# Minibinder variants against a YpoC-like domain-containing protein

Target, a YpoC-like domain-containing protein: MERVIEIPREFRCLPFFKESVNSIAYYAEQSFEETIQKTYFIYDIEKQYEPWNEIENSIPVMLNVWKNKHGDIATLFRNRKKQEAEGPMILFAAHLLSIVYWLNEQPVHSLNKIEDFTSELEVQPVNFIERYSFIIKKPNNYHSYIQLAQLYIEIEKLYVKKMITKKKSCSR

Starting binder: MPQTLEEAVREGVEAFLRAGPGQPPGANIDLTRALQRRFRALNPGASREEVYEMARQVKARYEAELQ

Folding the sequences together gives this model.
């Protein structure tokens, strides 16, 4: 069954959504993994399923999709196909933002106030706001891909650290 | 279509058992999503927190009992 969700004003920001785009369509019965391969911010917007409450499962799926696909992006840039790289770059930049917020046990709240909300997150990559801003301003730029890939490495390390700390806290 | 919360839980557990313990993270996510959909269908006035807590508790209970 296809679902259509309205995009809140807070999410109507380039490069993720043009101002004229009002909704996202997805199948509620499609797997989480299949859904995130084509869409982004669905769960942060709709808040029906809350992946930030199940990061032991949600974040590994997000990271695995990146691991399987990032080499294709590198190949596109190597072959000077930067226009074809833009879509995947935007997709994985969106997923990276979701992962950072979910690691802090909350959804992405807004794309037009990223600096305000992100500055308050306890766990995030070093200089994340500046590095992320470069990526989303120039998503079809090879240097943006290099930075994105480094951020994915860093966020995986932060995730592993959090899960080790979370396990120790539960055992107390 | 399940008629009670107990029937929705049973159907979710059967789906989980078919997938088996130690399933990939995606299968655990999809079980949670399936349980939440069924709970909402039976309890249309339920809050989002109630839906989430029900699915989480169901998974934890049956995982513990089947280990």
């Amino acid at each position: 069954m296809e679902r259509v969700i309205e995009i809140p004003r807070e999410f109507r920001c380039l490069p993720f959504f043009k101002e004229s785009v009002n909704s996202i369509a997805y199948y509620a019965e499609q797997s989480f993994e299949e859904t995130i391969q084509k869409t982004y911010f669905i769960y942060d917007i709709e808040k029906q399923y809350e992946p930030w409450n199940e990061i032991e499962n949600s974040i590994p799926v997000m990271l695995n999709v990146w691991k399987n696909k990032h080499g294709d992006i590198a190949t596109l840039f190597r072959n000077r196909k930067k226009q074809e790289a833009e879509g995947p770059m935007i997709l994985f930049a969106a997923h990276l933002l979701s992962i950072v917020y979910w690691l802090n046990e909350q959804p992405v709240h807004s794309l037009n106030k990223i600096e305000d909300f992100t500055s308050e997150l306890e766990v995030q990559p070093v200089n994340f706001i500046e590095r992320y801003s470069f990526i989303i301003k120039k998503p079809n730029n090879y240097h943006s891909y290099i930075q994105l890939a480094q951020l994915y490495i860093e966020i995986e390390k932060l995730y592993v650290k959090k899960m080790i700390t979370k396990k120790k806290s539960c055992s107390r | 279509m399940p008629q009670t919360l107990e029937e929705a839980v049973r159907e979710g557990v059967e789906a989980f058992l078919r997938a088996g313990p130690g399933q990939p993270p995606g299968a655990n996510i999809d079980l949670t999503r399936a349980l939440q959909r069924r709970f909402r269908a039976l309890n249309p006035g339920a809050s989002r927190e109630e839906v989430y807590e029900m699915a989480r508790q169901v998974k934890a209970r049956y995982e513990a009992e089947l280990q």

All structures and binding effects here were computed, not measured, and may be mistaken.

## Helix 2 around target N57 and Y49

Introduced into helix 2 of the starting binder, N28V gave a greatly improved predicted affinity. Binder N28 had both hydrogen-bonded to target N57 and rested against it, whereas valine kept only the packing. Nearby, binder K59 moved its salt bridge from target E54 to E56, and binder T32 stopped packing against target Y49. A small nonpolar side chain may suit this spot because it is cheaper to shield from water than an amide. The variant became the incumbent, the best design so far and the base for further mutations.

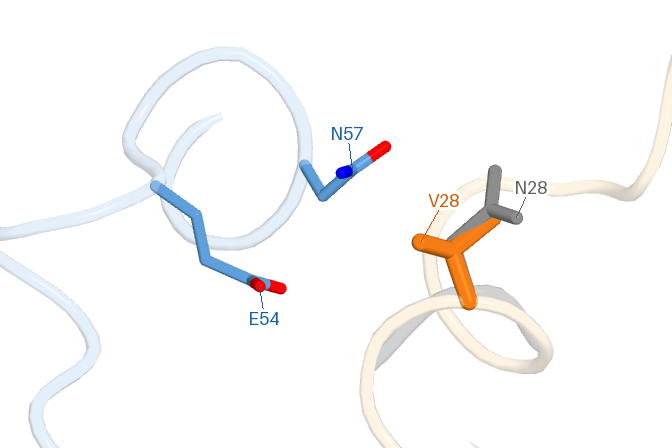
Binder N28V beside target E54 and N57, with the old side chain in gray, the new one in orange and target residues in blue. In every panel, a dashed line is a polar contact in that particular model; the discussion ignores those that don't recur across predictions.

The entry for P25I+Q36F, both in helix 2, was strongly unfavorable for predicted binding. Binder P25 had leaned on target N57, while Q36 only grazed target Q48 and Y49. The variant could not be placed reliably on the target, so there were no new contacts to interpret. Either the loss of proline's rigid ring or the added aromatic bulk could have been responsible. Neither mutation was kept.

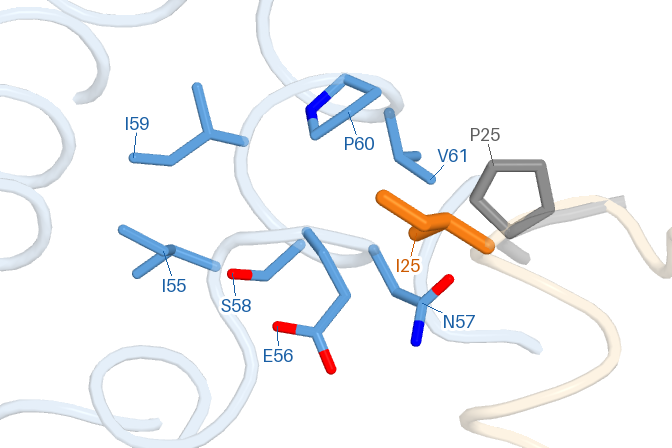
Binder P25I, overlaid on the incumbent's pose, with target I55 through V61.

R33N+R48E is best thought of as a downgrade to predicted binding. In helix 2, binder R33 had hydrogen-bonded to the backbone of target A28 and Q30 and packed against Y49, and the shorter asparagine retained only the Y49 contact. In helix 3, binder R48 had lain against target K47 and formed a salt bridge with E50, whereas glutamate merely brushed target Q48. Repulsion from E50 was a plausible cost, though the two mutations could not be separated. The incumbent stayed.

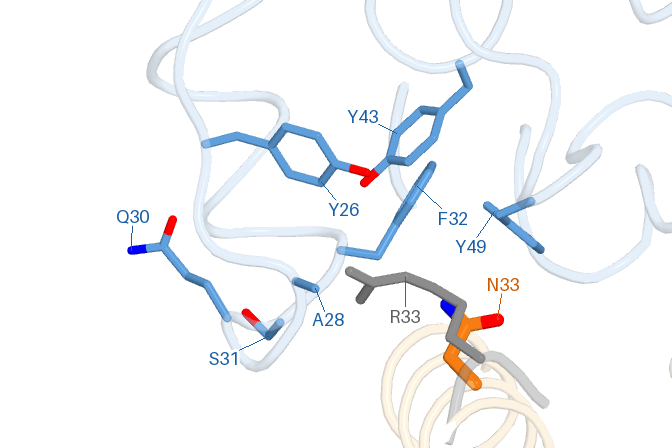
Binder R33N with target residues including A28, Q30 and Y49.

The next mutation was I29V in helix 2, and the binder's modelled hold on the target became tighter. Isoleucine had nestled among target F32, Y49, N57 and S58, and valine kept all but S58. Elsewhere, binder P25 gained packing against target P60, binder R33 reached target F32, and binder R40 gained a hydrogen bond to the backbone of target Q48. Trimming the side chain may have let the helix settle more snugly. I29V joined N28V in the incumbent.

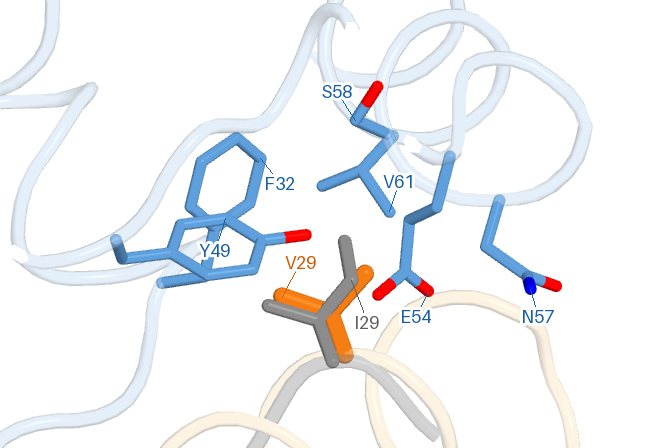
Binder I29V with target F32, Y49, E54, N57, S58 and V61.

## The target stretch from K47 to E54

Judged against the incumbent, R48Q in helix 3 conferred improved predicted binding. By this stage, binder R48 hydrogen-bonded to the backbone of target K47 and packed against K47 and E50. Glutamine kept that backbone bond and added hydrogen bonds to the backbone of target Q48 and to target E50. An amide can both donate and accept hydrogen bonds, and this shorter side chain probably matched the loop's polar groups better. R48Q was carried forward.

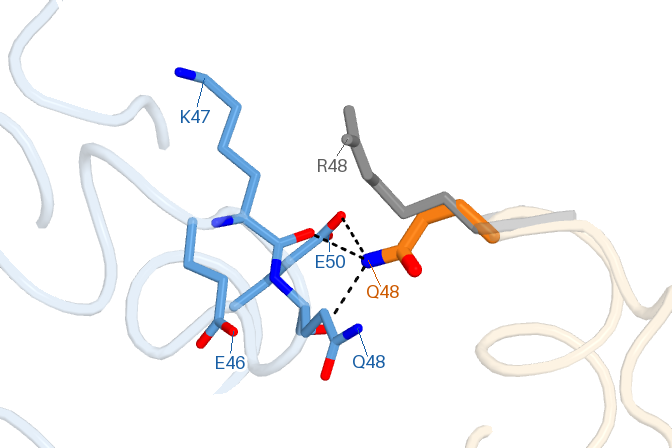
Binder R48Q with target E46, K47, Q48 and E50.

When the T32N+Y52R variant was assessed, its computed binding was stronger than the incumbent's. Binder T32 in helix 2 had only skimmed target Y49 and E54, but asparagine hydrogen-bonded to E54. In helix 3, binder Y52 had packed against target E50 and bonded to its backbone, and arginine replaced these contacts with a salt bridge to E50. Binder Q48 also gained packing against target Q48. Both new side chains appeared to complement the acidic surface, but neither could be credited alone. Both entered the incumbent.

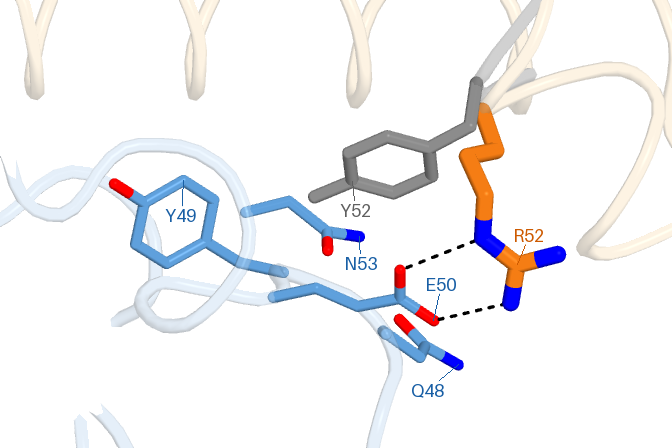
Binder Y52R with target Q48, Y49, E50 and N53.

## The target loops at A28 and Q48, and their surroundings

Placed together in helix 2, D30F+R37W gave a severely compromised predicted affinity. Binder D30 had touched target S31 and hydrogen-bonded to the backbone of F32. Binder R37 had bonded to the backbone of target A28 and lain along A28 and E29. No dependable bound arrangement emerged for the variant. Large aromatic rings may fit poorly against a stretch that offers exposed backbone and polar side chains, and the pair was dropped.

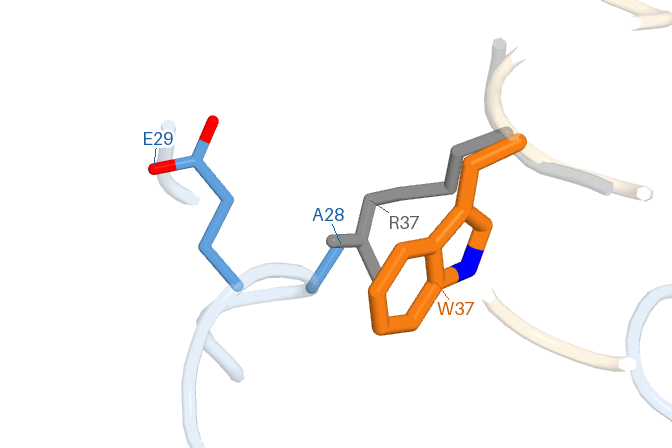
Binder R37W, overlaid on the incumbent's pose, with target A28 and E29.

For R33K+Q48M, the modelled effect on binding was highly unfavorable. Lysine at binder position 33 kept the bond to the backbone of target Q30 and the Y49 packing, and found a hydrogen bond to target Y43, but lost A28 and F32. Methionine at binder position 48 simply rested on target E50. New contacts from binder N32 to target E54 and from binder R40 to target Q48 did not compensate. Losing the glutamine's hydrogen bonds may have mattered, although that mutation was not tested alone. The incumbent was unchanged.

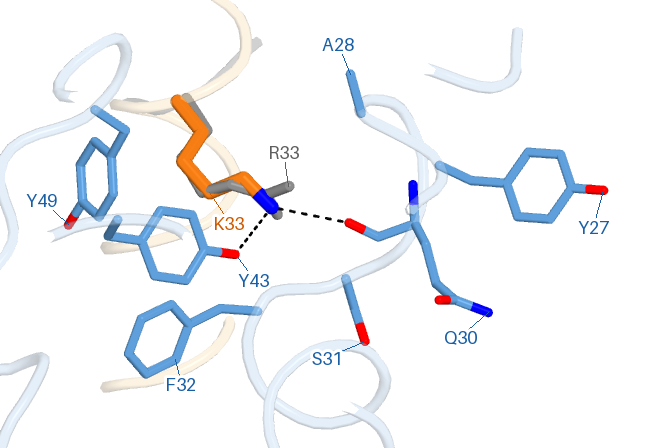
Binder R33K with target residues including A28, Q30, F32, Y43 and Y49.

P25I+R40H, toward opposite ends of helix 2, amounted to a large downgrade in expected binding. Binder P25 had sat against target N57 and P60, while R40 had packed against target Q48 and bonded to its backbone. The variant's position on the target was too uncertain to read contacts from. Its resemblance to P25I+Q36F cast suspicion on replacing the proline, without isolating it as the cause. Both mutations were set aside.

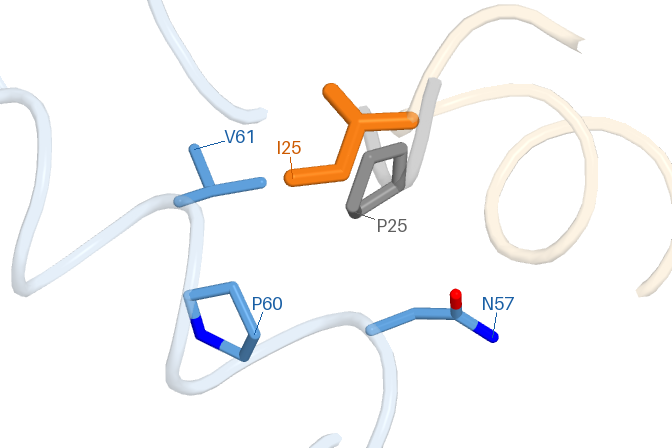
Binder P25I, overlaid on the incumbent's pose, with target N57, P60 and V61.

With V29F+R33H, the binder's predicted hold on the target was looser. At binder position 29, phenylalanine still met target F32 but exchanged Y49 and N57 for P51, E54 and S58. Histidine at position 33 packed against target A28 and Y49, without arginine's backbone bonds or F32 contact, and binder Q36 gained packing against target Y49. The phenyl ring may have been too large for the niche valine occupied, though histidine could also have contributed. The incumbent remained.

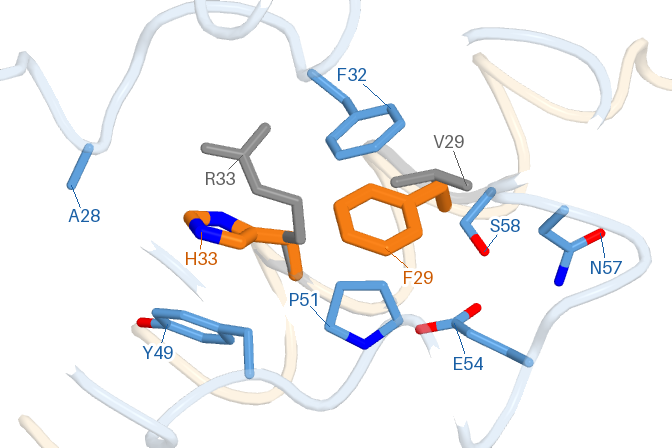
Binder V29F+R33H with target A28, F32, Y49, P51, E54, N57 and S58.

## The arginines of helix 2

Compared with the incumbent, R33I conferred essentially no change in predicted binding. Isoleucine gave up the hydrogen bonds to the backbone of target A28 and Q30 but preserved the packing against F32 and Y49. This suggested that nonpolar contact with those aromatic residues was a substantial part of arginine's role, or that isoleucine packed well enough to offset the lost bonds. The incumbent kept R33.

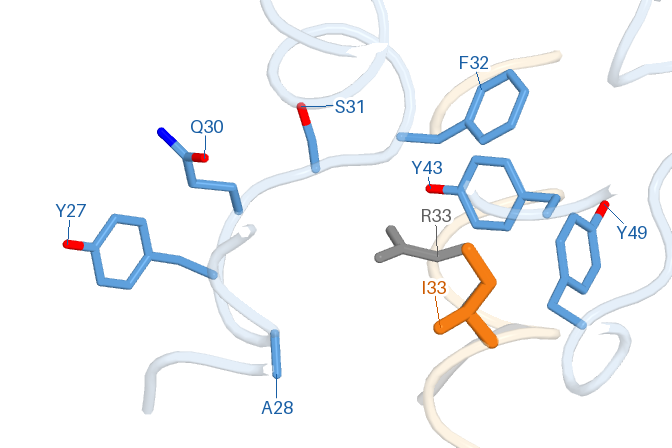
Binder R33I with target residues including A28, Q30, F32 and Y49.

The R37K variant was assessed next, and its computed binding was on par with the incumbent's. Arginine had bonded to the backbone of target A28 and packed against A28 and E29, whereas lysine made no persistent contact. Binder R33 also lost its packing against target F32. These contacts therefore seemed to add little net benefit, a reminder that a visible interaction need not be an important one. R37K was not adopted.

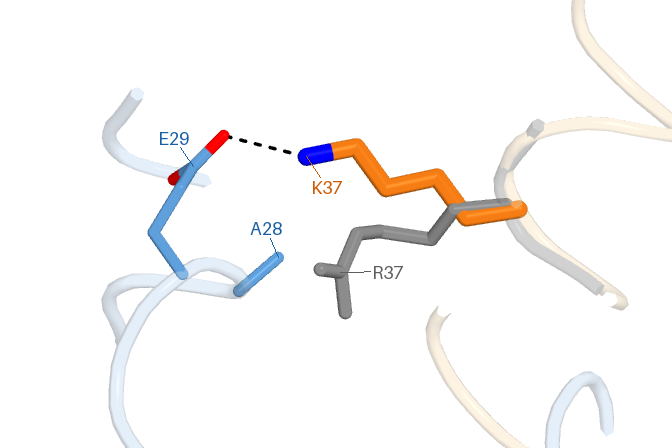
Binder R37K with target A28 and E29.

Introducing R40K into the binder left predicted affinity roughly conserved. Arginine had packed against target Q48 and hydrogen-bonded to its backbone, while lysine bonded to the side chain of the same residue. A long, flexible, positively charged donor could apparently serve here in either way. R40 stayed in the incumbent.

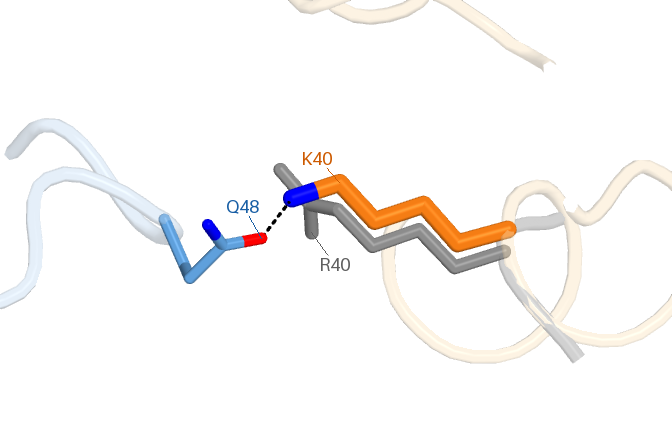
Binder R40K with target Q48.

## The target's N57 patch and K47 loop

The entry for V29H was very unfavorable for predicted binding. Binder V29 had been tucked against target F32, Y49 and N57, and with histidine there the complex could not be modelled with confidence. A larger, polar ring was probably ill suited to this partly aromatic niche, consistent with valine having outranked even the slightly larger isoleucine. Valine was retained.

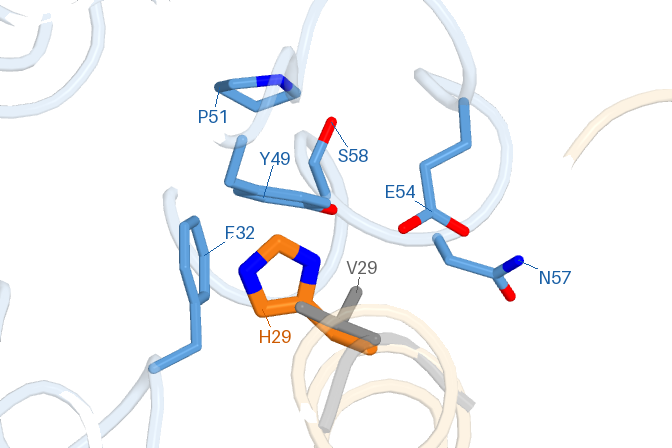
Binder V29H, overlaid on the incumbent's pose, with target F32, Y49, P51, E54, N57 and S58.

V28N+Q48R, which restored two starting residues, can be read as a steep downgrade to modelled binding. Binder V28 had packed against target N57, and binder Q48 had hydrogen-bonded to target E50 and the backbone of target K47 and Q48. The variant had no trustworthy placement, so its contacts could not explain the drop. The direction agreed with the earlier gains from N28V and R48Q, and the incumbent stood.

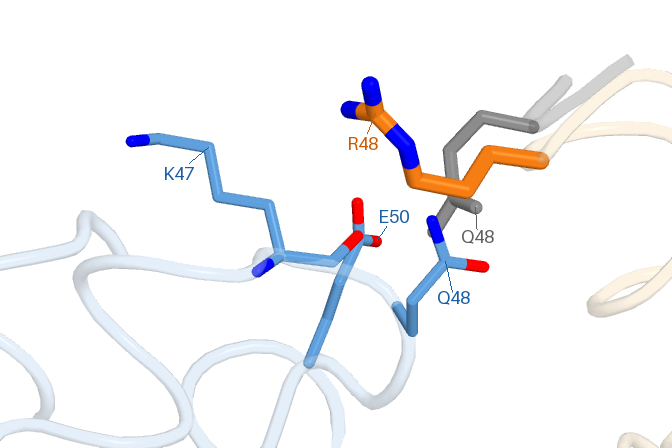
Binder Q48R with target K47, Q48 and E50.

With V28N alone, the binder's predicted hold on the target was much looser. Asparagine packed against target N57, as valine had, and added a hydrogen bond to it, so the contacts by themselves did not account for the loss. The bond may not have repaid the cost of stripping water from the amide. The result mirrored N28V in a different background, and V28 was kept.

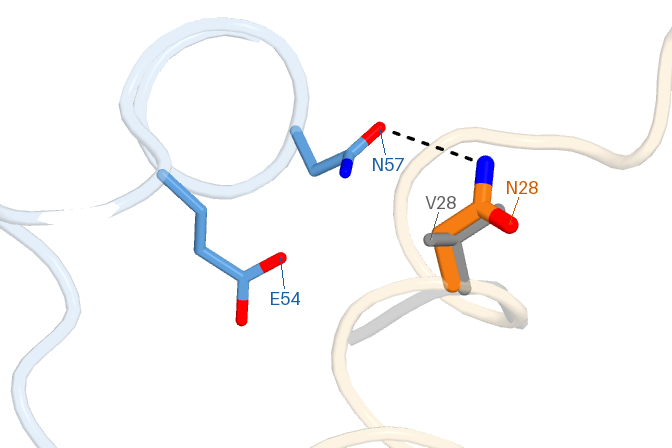
Binder V28N with target E54 and N57.

## The whole interface

The best design overall carried N28V+I29V+T32N+R48Q+Y52R. It ranked far above the start in predicted binding, and its interface was modelled with confidence.

Its sequence: MPQTLEEAVREGVEAFLRAGPGQPPGAVVDLNRALQRRFRALNPGASQEEVREMARQVKARYEAELQ

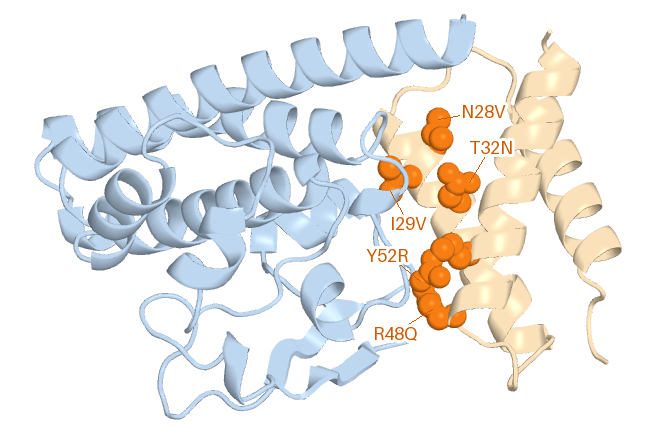
The final complex, with the target in pale blue, the binder in pale orange and the side chains that differ from the start as orange spheres.

The predictions favored compact nonpolar side chains early in binder helix 2: valine at 28 against target N57, and valine at 29 against target F32, Y49 and N57. Position 28 gave the clearest evidence, with a large effect in both directions. Along the target stretch from K47 to E54, they favored polar partners. These were glutamine at binder position 48 for the loop backbone and E50, and, as a pair, asparagine at 32 for target E54 and arginine at 52 for target E50. Binder K59 formed a salt bridge with target E56 but was never varied.

The helix 2 arginines allowed some latitude, since R33I, R37K and R40K were each about neutral for predicted binding. The predictions argued most directly against asparagine at binder position 28 and histidine at 29. They also favored keeping binder P25 and D30, and avoiding phenylalanine at 29, glutamate or methionine at 48, and added aromatic bulk along helix 2, although those cautions rested only on variants with paired mutations.